How does a small helical protein hold on to a surface that is oily in one place and charged right beside it? This site, on an ankyrin repeat domain-containing protein, mixes phenylalanines, leucines and methionines with lysines and acidic residues. A binder has to cover the nonpolar side chains while leaving each charge with a partner or with access to water.

The target sequence is: MSFLTKCKETFNCLKNLSSASKYKVNDEEELLFASINQGNFKMAKILIDGKMNVNWRDYSDSTPLITICRTTTRNQENDDIVGFAQFLLDRGADLHLTDIYGKCAFDYADGNSLKRVIELFKEYNEA

The starting minibinder, 65 residues long, is: SDEPYSGFSLKSLKTLVKYMLNLAKSKLKEDPDNEEDKELIKILKKMQKAGSKKELYRLFVKAFN

Backbone model:
């Protein structure tokens, strides 16, 4: 699986993506959070590995890690979700950052019963 | 006619190209003999200079499809 193929797929997916945020603040926020909210983790990974801040804050002070934990229900937790959380942590996602409601990624994961993500967070804190 | 990528500005699309280019350059530094990554970099540099979404889309189609 080549990086060229990942780029091709990312641009093909953009045809069907729309900006989800009506509070558009900048291009990075738009791209990153639209990709995450729509489950396009390939695009999000390209942005982050291309030197975008893994702890980027959207208009509500949510980070990529907070966003995935907040927007994933118990029944939606799958290998892609857990894998993206792992990817963010491996790139320095800060578990302790809080959004405008004072809630961190762990608070949302706990509230949404994301058992696999919670185990991952515990492993990261203990390692 | 319909504008490609109507949900995104030219600036947003070029920002995506910027991050793709950053990553492609990093990958090439780690594997300098990767001819596919060399070609990708050439394509991305052209797309970064596009003056319209229509031009950017044409460059994408020519290069990837």
């Amino acid at each position: 699986m080549s990086f060229l193929t990942k780029c091709k797929e990312t641009f093909n997916c953009l045809k069907n993506l729309s900006s989800a945020s009506k509070y558009k603040v900048n291009d990075e926020e738009e791209l990153l959070f639209a990709s995450i909210n729509q489950g396009n983790f390939k695009m999000a990974k390209i942005l982050i590995d291309g030197k975008m801040n893994v702890n980027w804050r959207d208009y509500s002070d949510s980070t990529p890690l907070i966003t995935i934990c907040r927007t994933t229900t118990r029944n939606q937790e799958n290998d892609d979700i857990v894998g993206f959380a792992q990817f963010l942590l491996d790139r320095g996602a800060d578990l302790h950052l809080t959004d405008i409601y004072g809630k961190c990624a762990f608070d949302y994961a706990d509230g949404n019963s994301l058992k696999r993500v919670i185990e991952l967070f515990k492993e990261y804190n203990e390692a | 006619s319909d504008e490609p990528y109507s949900g995104f500005s030219l600036k947003s699309l070029k920002t995506l190209v910027k991050y793709m280019l950053n990553l492609a350059k990093s990958k090439l530094k780690e594997d300098p003999d990767n001819e596919e990554d060399k070609e990708l970099i050439k394509i991305l540099k052209k797309m970064q200079k596009a003056g319209s979404k229509k031009e950017l889309y044409r460059l994408f189609v020519k290069a990837f499809n």

Every structure and every effect on binding here is computed rather than measured. Each mutant is made from, and compared with, the parent sequence, meaning the best binder so far.

The first mutant changes tyrosine 5 to leucine, serine 12 to alanine and asparagine 22 to aspartate. My read of the prediction is a large loss in affinity. In the parent, loop residue Tyr5 rests on target Phe11, Leu14 and Lys15. On the binder's first helix, Ser12 hydrogen bonds to target Asp27 and Glu30, and Asn22 to the backbone of target Gly50. The mutant cannot be placed reliably on the target, and the blame cannot be divided among its substitutions.

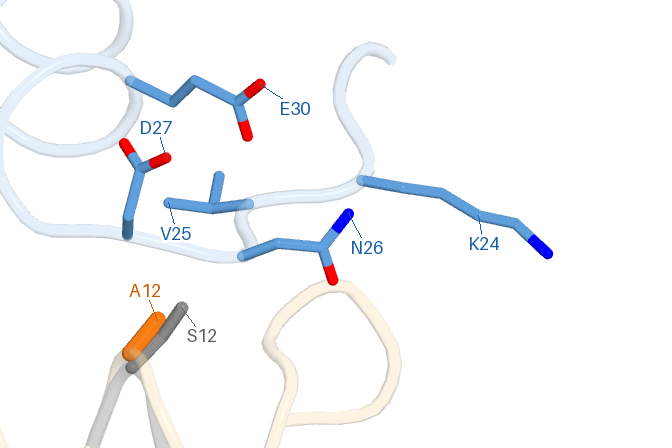
Serine 12 to alanine, with the old side chain gray, the new one orange, and target residues including Asp27 and Glu30 blue. Each close-up shows one of several predicted models, with close polar atoms joined by dashes; the text follows the consensus of the predictions, so the two can differ.

Next come tyrosine 19 to threonine, methionine 20 to phenylalanine and methionine 47 to leucine. The short version is much worse predicted binding. Binder Tyr19 hydrogen bonds to target Glu28 and covers the patch around target Leu47 and Met52. Binder Met20 lies against target Cys7, Thr10 and Phe11, while Met47 reaches that same Phe11 from the second helix. With both patches altered, no dependable complex emerges.

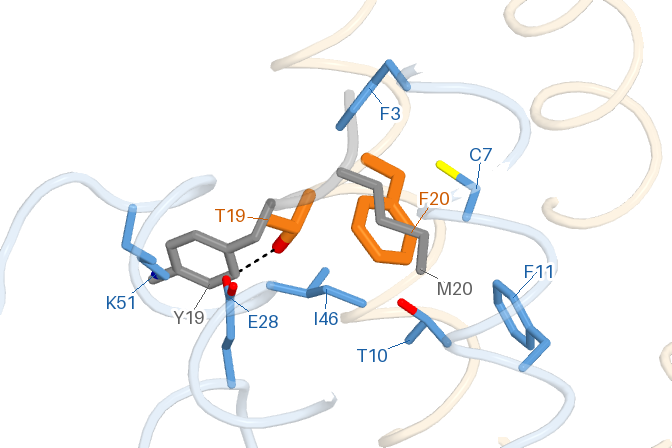
Methionine 20 to phenylalanine and tyrosine 19 to threonine, with target Cys7, Thr10, Phe11 and Glu28.

Following tyrosine 19 to histidine alone, the binder is expected to hold about as tightly as the parent sequence. Histidine keeps the hydrogen bond to target Glu28 and adds others to the backbone of target Leu47 and Gly50. Elsewhere, the binder's loop gains backbone bonds to target Val25, while binder Lys11 loses its salt bridge to target Asp27. A smaller polar ring seems an adequate stand-in, but without a gain, Tyr19 stays.

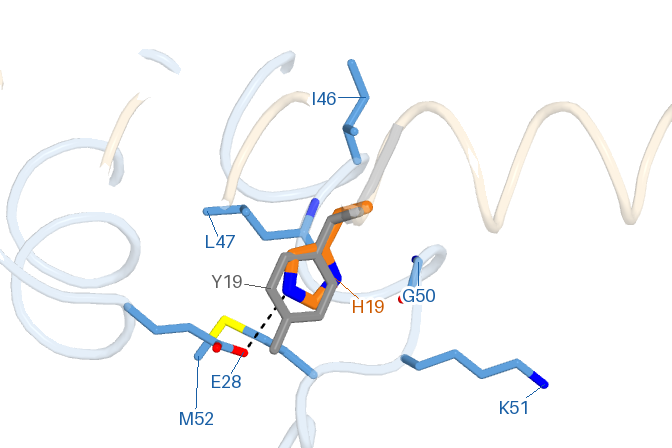
Tyrosine 19 to histidine, with target Glu28, Leu47, Gly50 and Met52.

As for tyrosine 5 to leucine on its own, the binder ends up binding worse in the model. Its position on the target becomes uncertain, so there are no new contacts to read. Leucine is still hydrophobic, which suggests that target Phe11 and Leu14 suit the breadth or reach of the tyrosine ring.

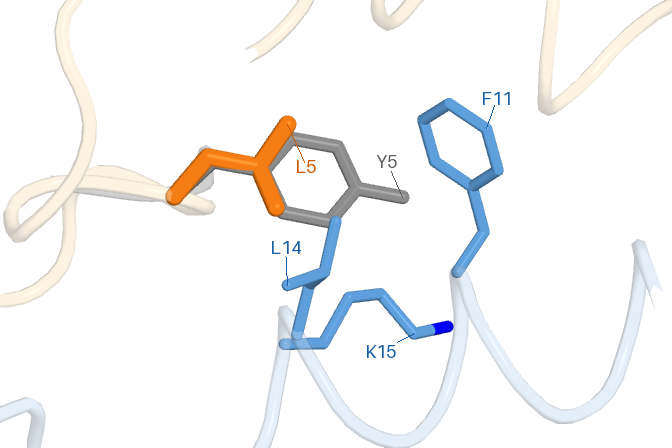
Tyrosine 5 to leucine, with target Phe11, Leu14 and Lys15.

My read on alanine 24 to glycine is a predicted gain in affinity. Alanine's methyl group touches target Phe3, whereas glycine hardly does, and binder Asp37 and Leu44 now meet that ring from the second helix. Glycine usually costs a helix some stability, but here the vacancy may let Phe3 settle between the binder's helices. Although binder Glu36 loses a hydrogen bond to target Ser2, this mutant becomes the parent sequence.

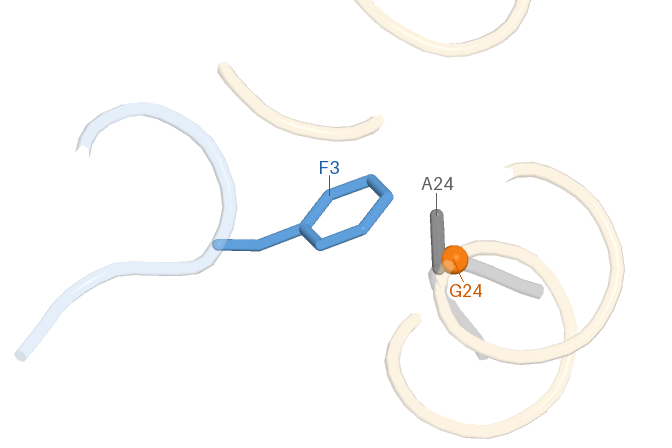
Alanine 24 to glycine, with target Phe3.

Now take glycine 7 to asparagine, asparagine 22 to lysine and leucine 23 to phenylalanine. In short, computed binding is far worse. The parent's Gly7 only grazes the target, its Asn22 bonds to the backbone of target Gly50, and its Leu23 contacts target Phe3, Ile46 and Asp49. No trustworthy arrangement is found for the mutant. A long lysine may be unable to replace asparagine's short hydrogen bond, though that substitution is not tested alone.

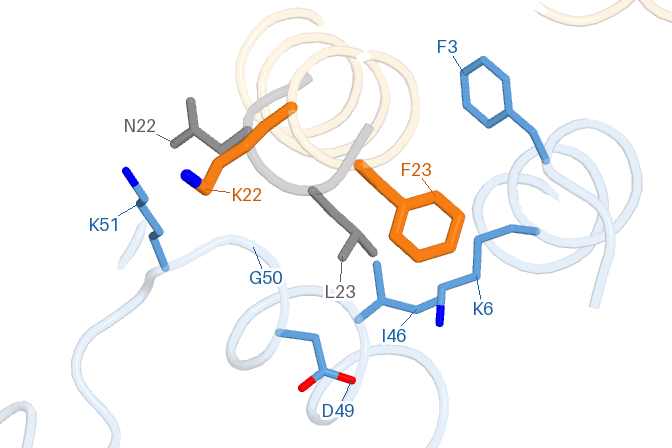
Leucine 23 to phenylalanine and asparagine 22 to lysine, with target Phe3, Ile46, Asp49 and Gly50.

With only leucine 23 to phenylalanine, the binder is predicted to hold less tightly. The new ring touches target Phe3 and Lys6 but gives up target Ile46 and Asp49. Binder Lys27 also leaves Phe3, as binder Ile41 arrives there. In this background, the larger side chain apparently fails to span the two target helices as leucine does.

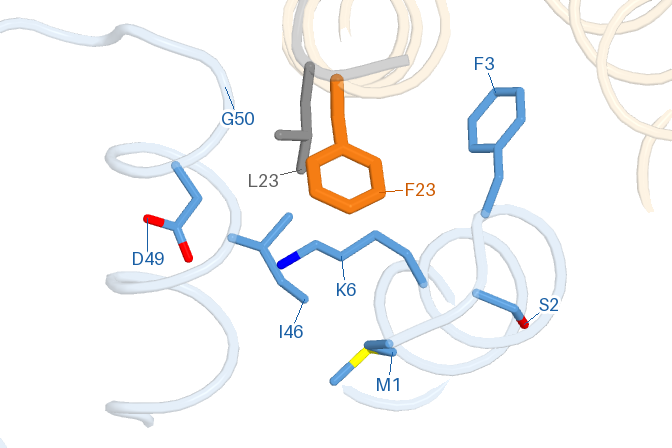
Leucine 23 to phenylalanine, with target Phe3, Lys6, Ile46 and Asp49.

As for glycine 7 to asparagine with lysine 27 to phenylalanine and leucine 40 to phenylalanine, modelled binding ends up worse. Binder Asn7 makes a backbone bond to target Val25, Phe27 removes a positive charge near target Lys6, and Phe40 keeps leucine's contacts with target Phe3, Leu4 and Cys7. However, binder Lys11 and Ser12 both lose their polar links to target Asp27. Those losses may outweigh the new contacts.

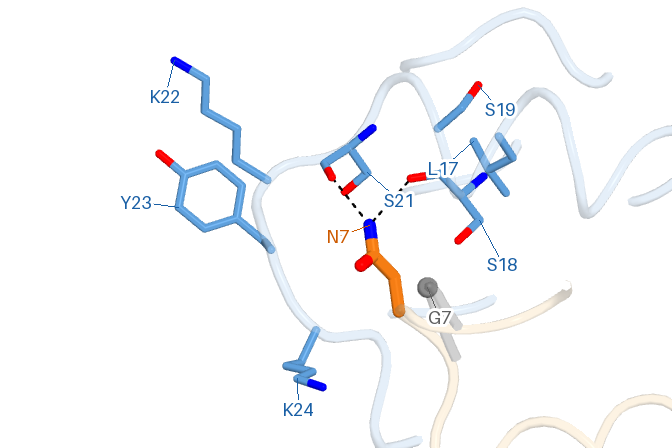
Glycine 7 to asparagine, with target Leu17, Ser18 and Ser19.

For serine 12 to glutamine, I read the prediction as a gain in affinity. Serine's hydrogen bonds to target Asp27 and Glu30 give way to glutamine lying against Asp27, and binder Tyr5 loses touch with target Lys15. The longer side chain may fit this polar edge more comfortably, but the contacts do not really explain the gain. Gln12 joins Gly24 in the parent sequence.

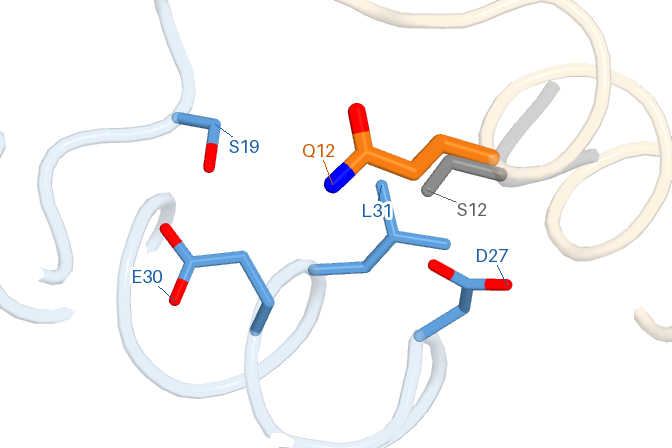
Serine 12 to glutamine, with target Ser19, Asp27 and Glu30.

The short version for methionine 20 to phenylalanine alone is far weaker predicted binding. Methionine threads from the first helix among target Cys7, Thr10, Phe11 and Ile46, and the mutant has no convincing docked position. Both side chains are nonpolar, so shape is the likely cause: a flexible chain can follow a narrow space that a rigid ring cannot.

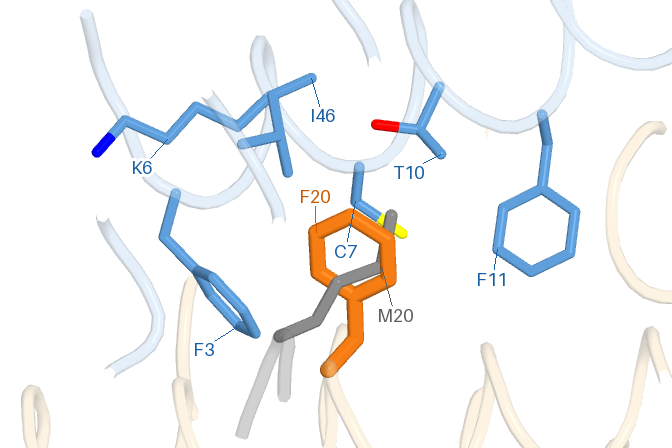
Methionine 20 to phenylalanine, with target Cys7, Thr10, Phe11 and Ile46.

Following tyrosine 5 to glutamate, phenylalanine 8 to valine and leucine 23 to phenylalanine, the binder is expected to hold much less tightly. Glu5 makes no lasting contact where tyrosine covers target Phe11 and Leu14. The parent's Phe8 reaches target Leu14, Leu17, Ser18, Leu31 and Met43, of which valine retains only Leu14. Binder Phe23 actually broadens its contacts, so the loop's lost nonpolar packing is the more plausible culprit.

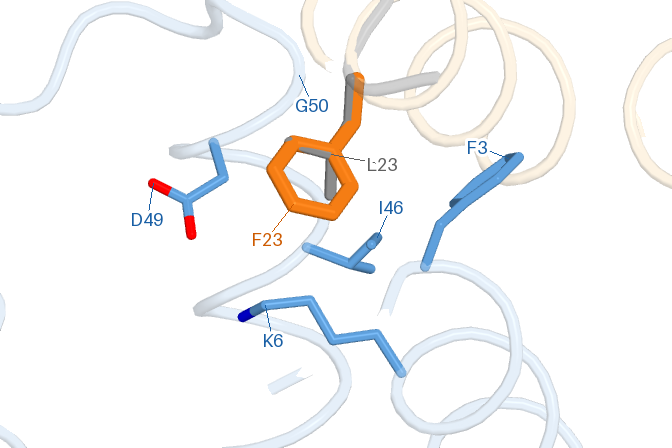
Leucine 23 to phenylalanine, with target Phe3, Lys6, Ile46 and Asp49.

As for phenylalanine 8 to histidine, the binder ends up with weaker computed binding. Histidine stays against target Leu14 and Leu17 and hydrogen bonds to their backbone, but no longer reaches target Leu31 or Met43. The backbone bond from binder Gly7 to target Ser19 also goes. In so oily a pocket, new hydrogen bonds probably do not repay the cost of taking a polar ring out of water.

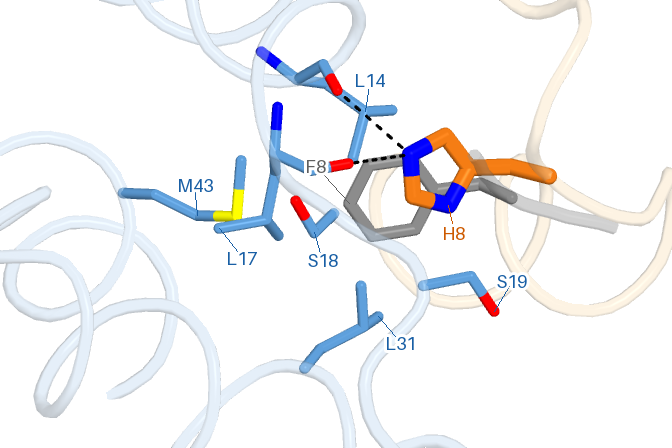
Phenylalanine 8 to histidine, with target Leu14, Leu17, Leu31 and Met43.

Consider threonine 15 to leucine, leucine 23 to methionine and phenylalanine 64 to leucine. My read is a large predicted loss in affinity. Leu15 lacks threonine's contact with target Leu31. On the third helix, Leu64 keeps target Lys8 but misses target Leu4 and Cys7. Met23 adds contacts with target Lys6 and Ile46, so the thinner packing at the other positions may be responsible, though neither is isolated.

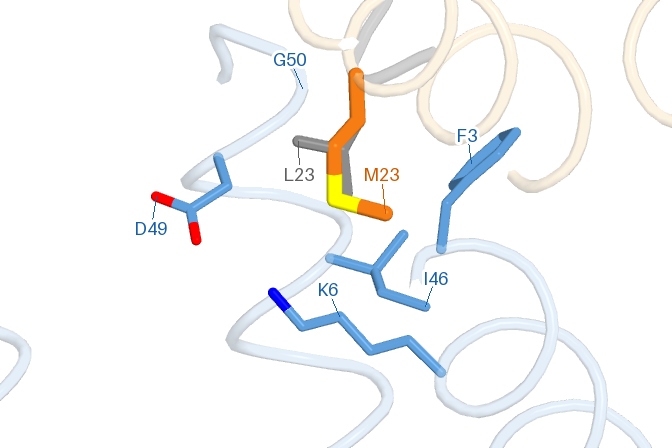
Leucine 23 to methionine, with target Phe3, Lys6, Ile46 and Asp49.

For tyrosine 19 to arginine, the brief answer is much worse modelled binding. Arginine could in principle pair with target Glu28, yet no reliable complex results. Tyrosine also lays its ring against target Leu47, Gly50 and Met52, and a flexible, charged chain is presumably a poor match for that surface.

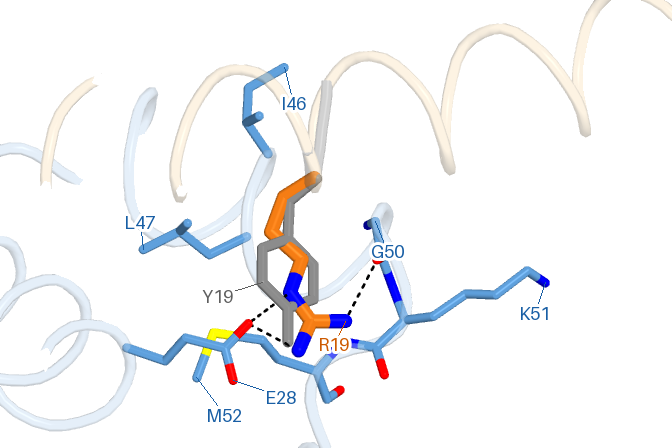
Tyrosine 19 to arginine, with target Glu28, Leu47, Gly50 and Met52.

After phenylalanine 8 to proline, the binder is predicted to hold less tightly. Proline touches only target Leu14, and binder Tyr5 and Gly7 lose their contacts too. Binder Leu13 and Leu56 move against target Phe11, evidently without making up the difference. Proline probably both underfills the pocket and reshapes the loop.

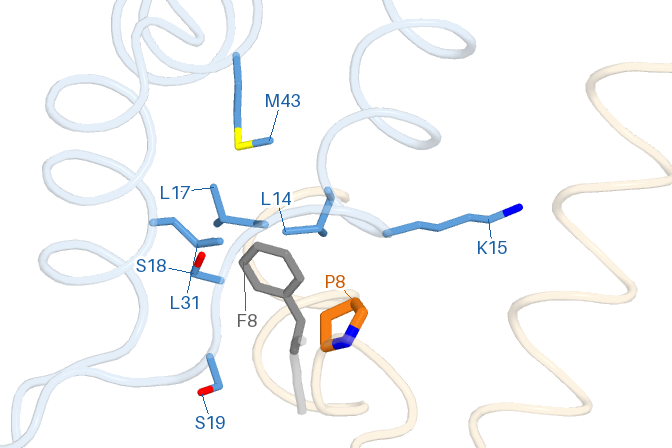
Phenylalanine 8 to proline, with target Leu14, Leu17, Leu31 and Met43.

As for leucine 23 to phenylalanine with aspartate 37 to asparagine and phenylalanine 60 to methionine, the binder ends up binding better in the model. Phe23 keeps target Phe3 and Asp49 and adds target Lys6 and Ile46. Asn37 still touches target Phe3, now without a charge beside the ring. On the third helix, Met60 releases target Lys8 but keeps target Phe11, which binder Phe64 now reaches too. Since Phe23 alone is unfavorable in an earlier parent, its value may depend on its surroundings, and no single substitution earns the credit. All three enter the parent sequence.

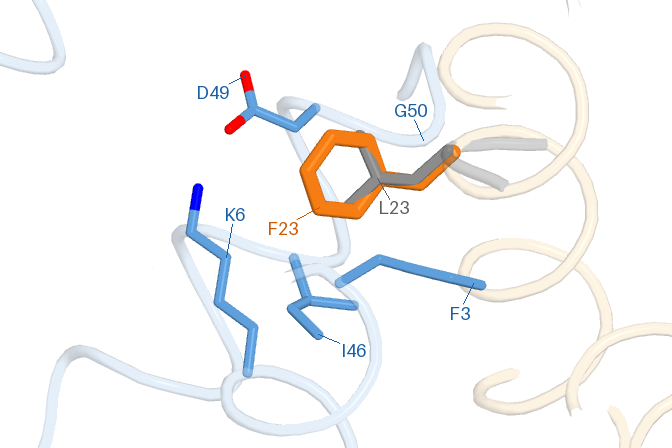
Leucine 23 to phenylalanine, with target Phe3, Lys6, Ile46 and Asp49.

My read on tyrosine 19 to phenylalanine is a large loss in computed affinity. This removes only the hydroxyl that bonds to target Glu28, yet the binder can no longer be placed with confidence. Given that histidine is tolerated and arginine is not, this position appears to need an aromatic ring and a hydrogen bond donor together.

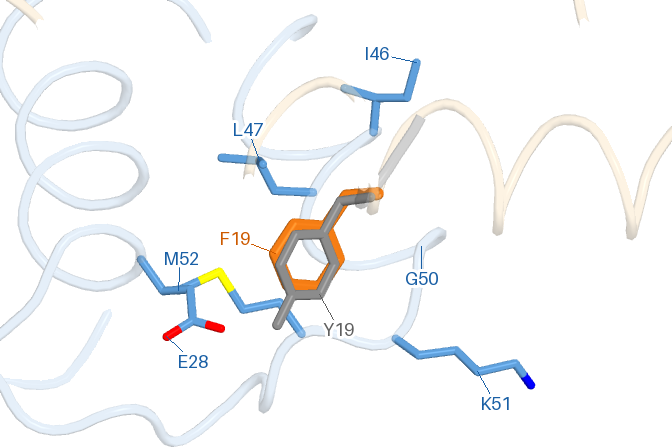
Tyrosine 19 to phenylalanine, with target Glu28, Leu47, Gly50 and Met52.

Another mutant combines serine 26 to aspartate, leucine 40 to valine and methionine 60 to phenylalanine. The short version is worse predicted binding. Asp26 forms a salt bridge with target Lys51 where serine has no regular partner, but the shorter Val40 loses target Cys7. Phe60 regains target Lys8, while binder Phe64 slips off target Phe11. A salt bridge at the edge of the site may be worth less than that packing.

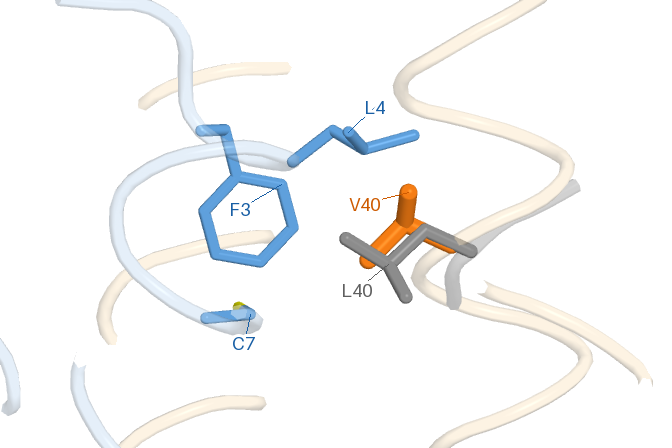
Leucine 40 to valine, with target Phe3, Leu4 and Cys7.

Following phenylalanine 8 to valine, leucine 40 to valine and methionine 60 to phenylalanine, the binder is expected to hold less tightly. Val8 keeps only target Leu17 from its pocket, and Val40 again falls short of target Cys7. Binder Phe64 loses target Phe11, and binder Tyr19 loses its hydrogen bond to target Glu28. Shortened side chains plausibly leave gaps, although the effects cannot be separated.

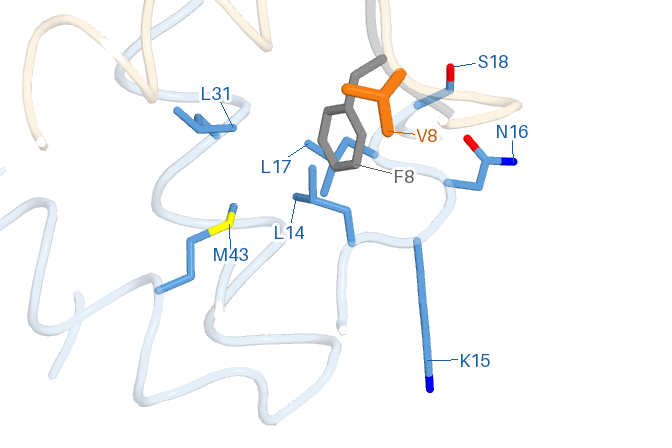
Phenylalanine 8 to valine, with target Leu14, Leu17, Leu31 and Met43.

The best design overall carries serine 12 to glutamine, leucine 23 to phenylalanine, alanine 24 to glycine, aspartate 37 to asparagine and phenylalanine 60 to methionine. It is predicted to bind far better than the starting binder, with a confidently modelled interface.

Its sequence is: SDEPYSGFSLKQLKTLVKYMLNFGKSKLKEDPDNEENKELIKILKKMQKAGSKKELYRLMVKAFN

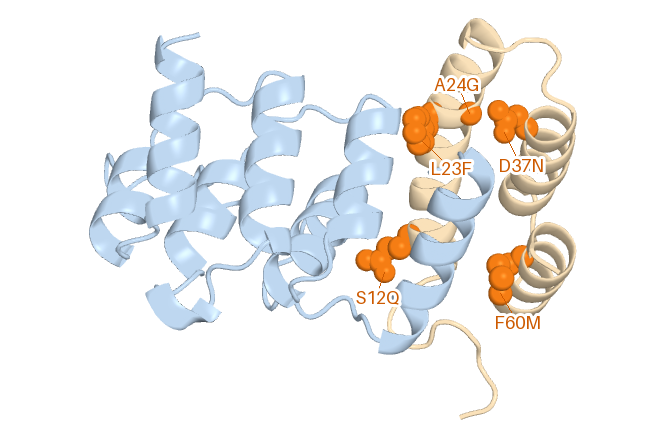
The whole final complex, with the target pale blue, the binder pale orange and side chains that differ from the start as orange spheres.

The predictions favor a binder anchored by three distinct kinds of side chain. Position 8 needs a large nonpolar ring that reaches target Leu31 and Met43. Position 19 needs a ring that can hydrogen bond to target Glu28, either tyrosine or histidine. Position 20 suits a flexible methionine among target Cys7, Thr10 and Phe11. Binder Tyr5 supports these anchors, and combined substitutions suggest that Leu40 and Phe64 do too.

Around target Phe3, the predictions favor leaving room with binder Gly24, and they favor Phe23, Asn37 and Met60 as a set. At the polar edge they prefer binder Gln12, in a design that retains salt bridges from Lys11 and Lys18 to target Asp27 and Glu28, and the bond from Asn22 to target Gly50. They argue against small or polar residues at position 8, a rigid ring at 20, a side chain at 19 lacking either ring or donor, and trading nonpolar packing for extra polar contacts.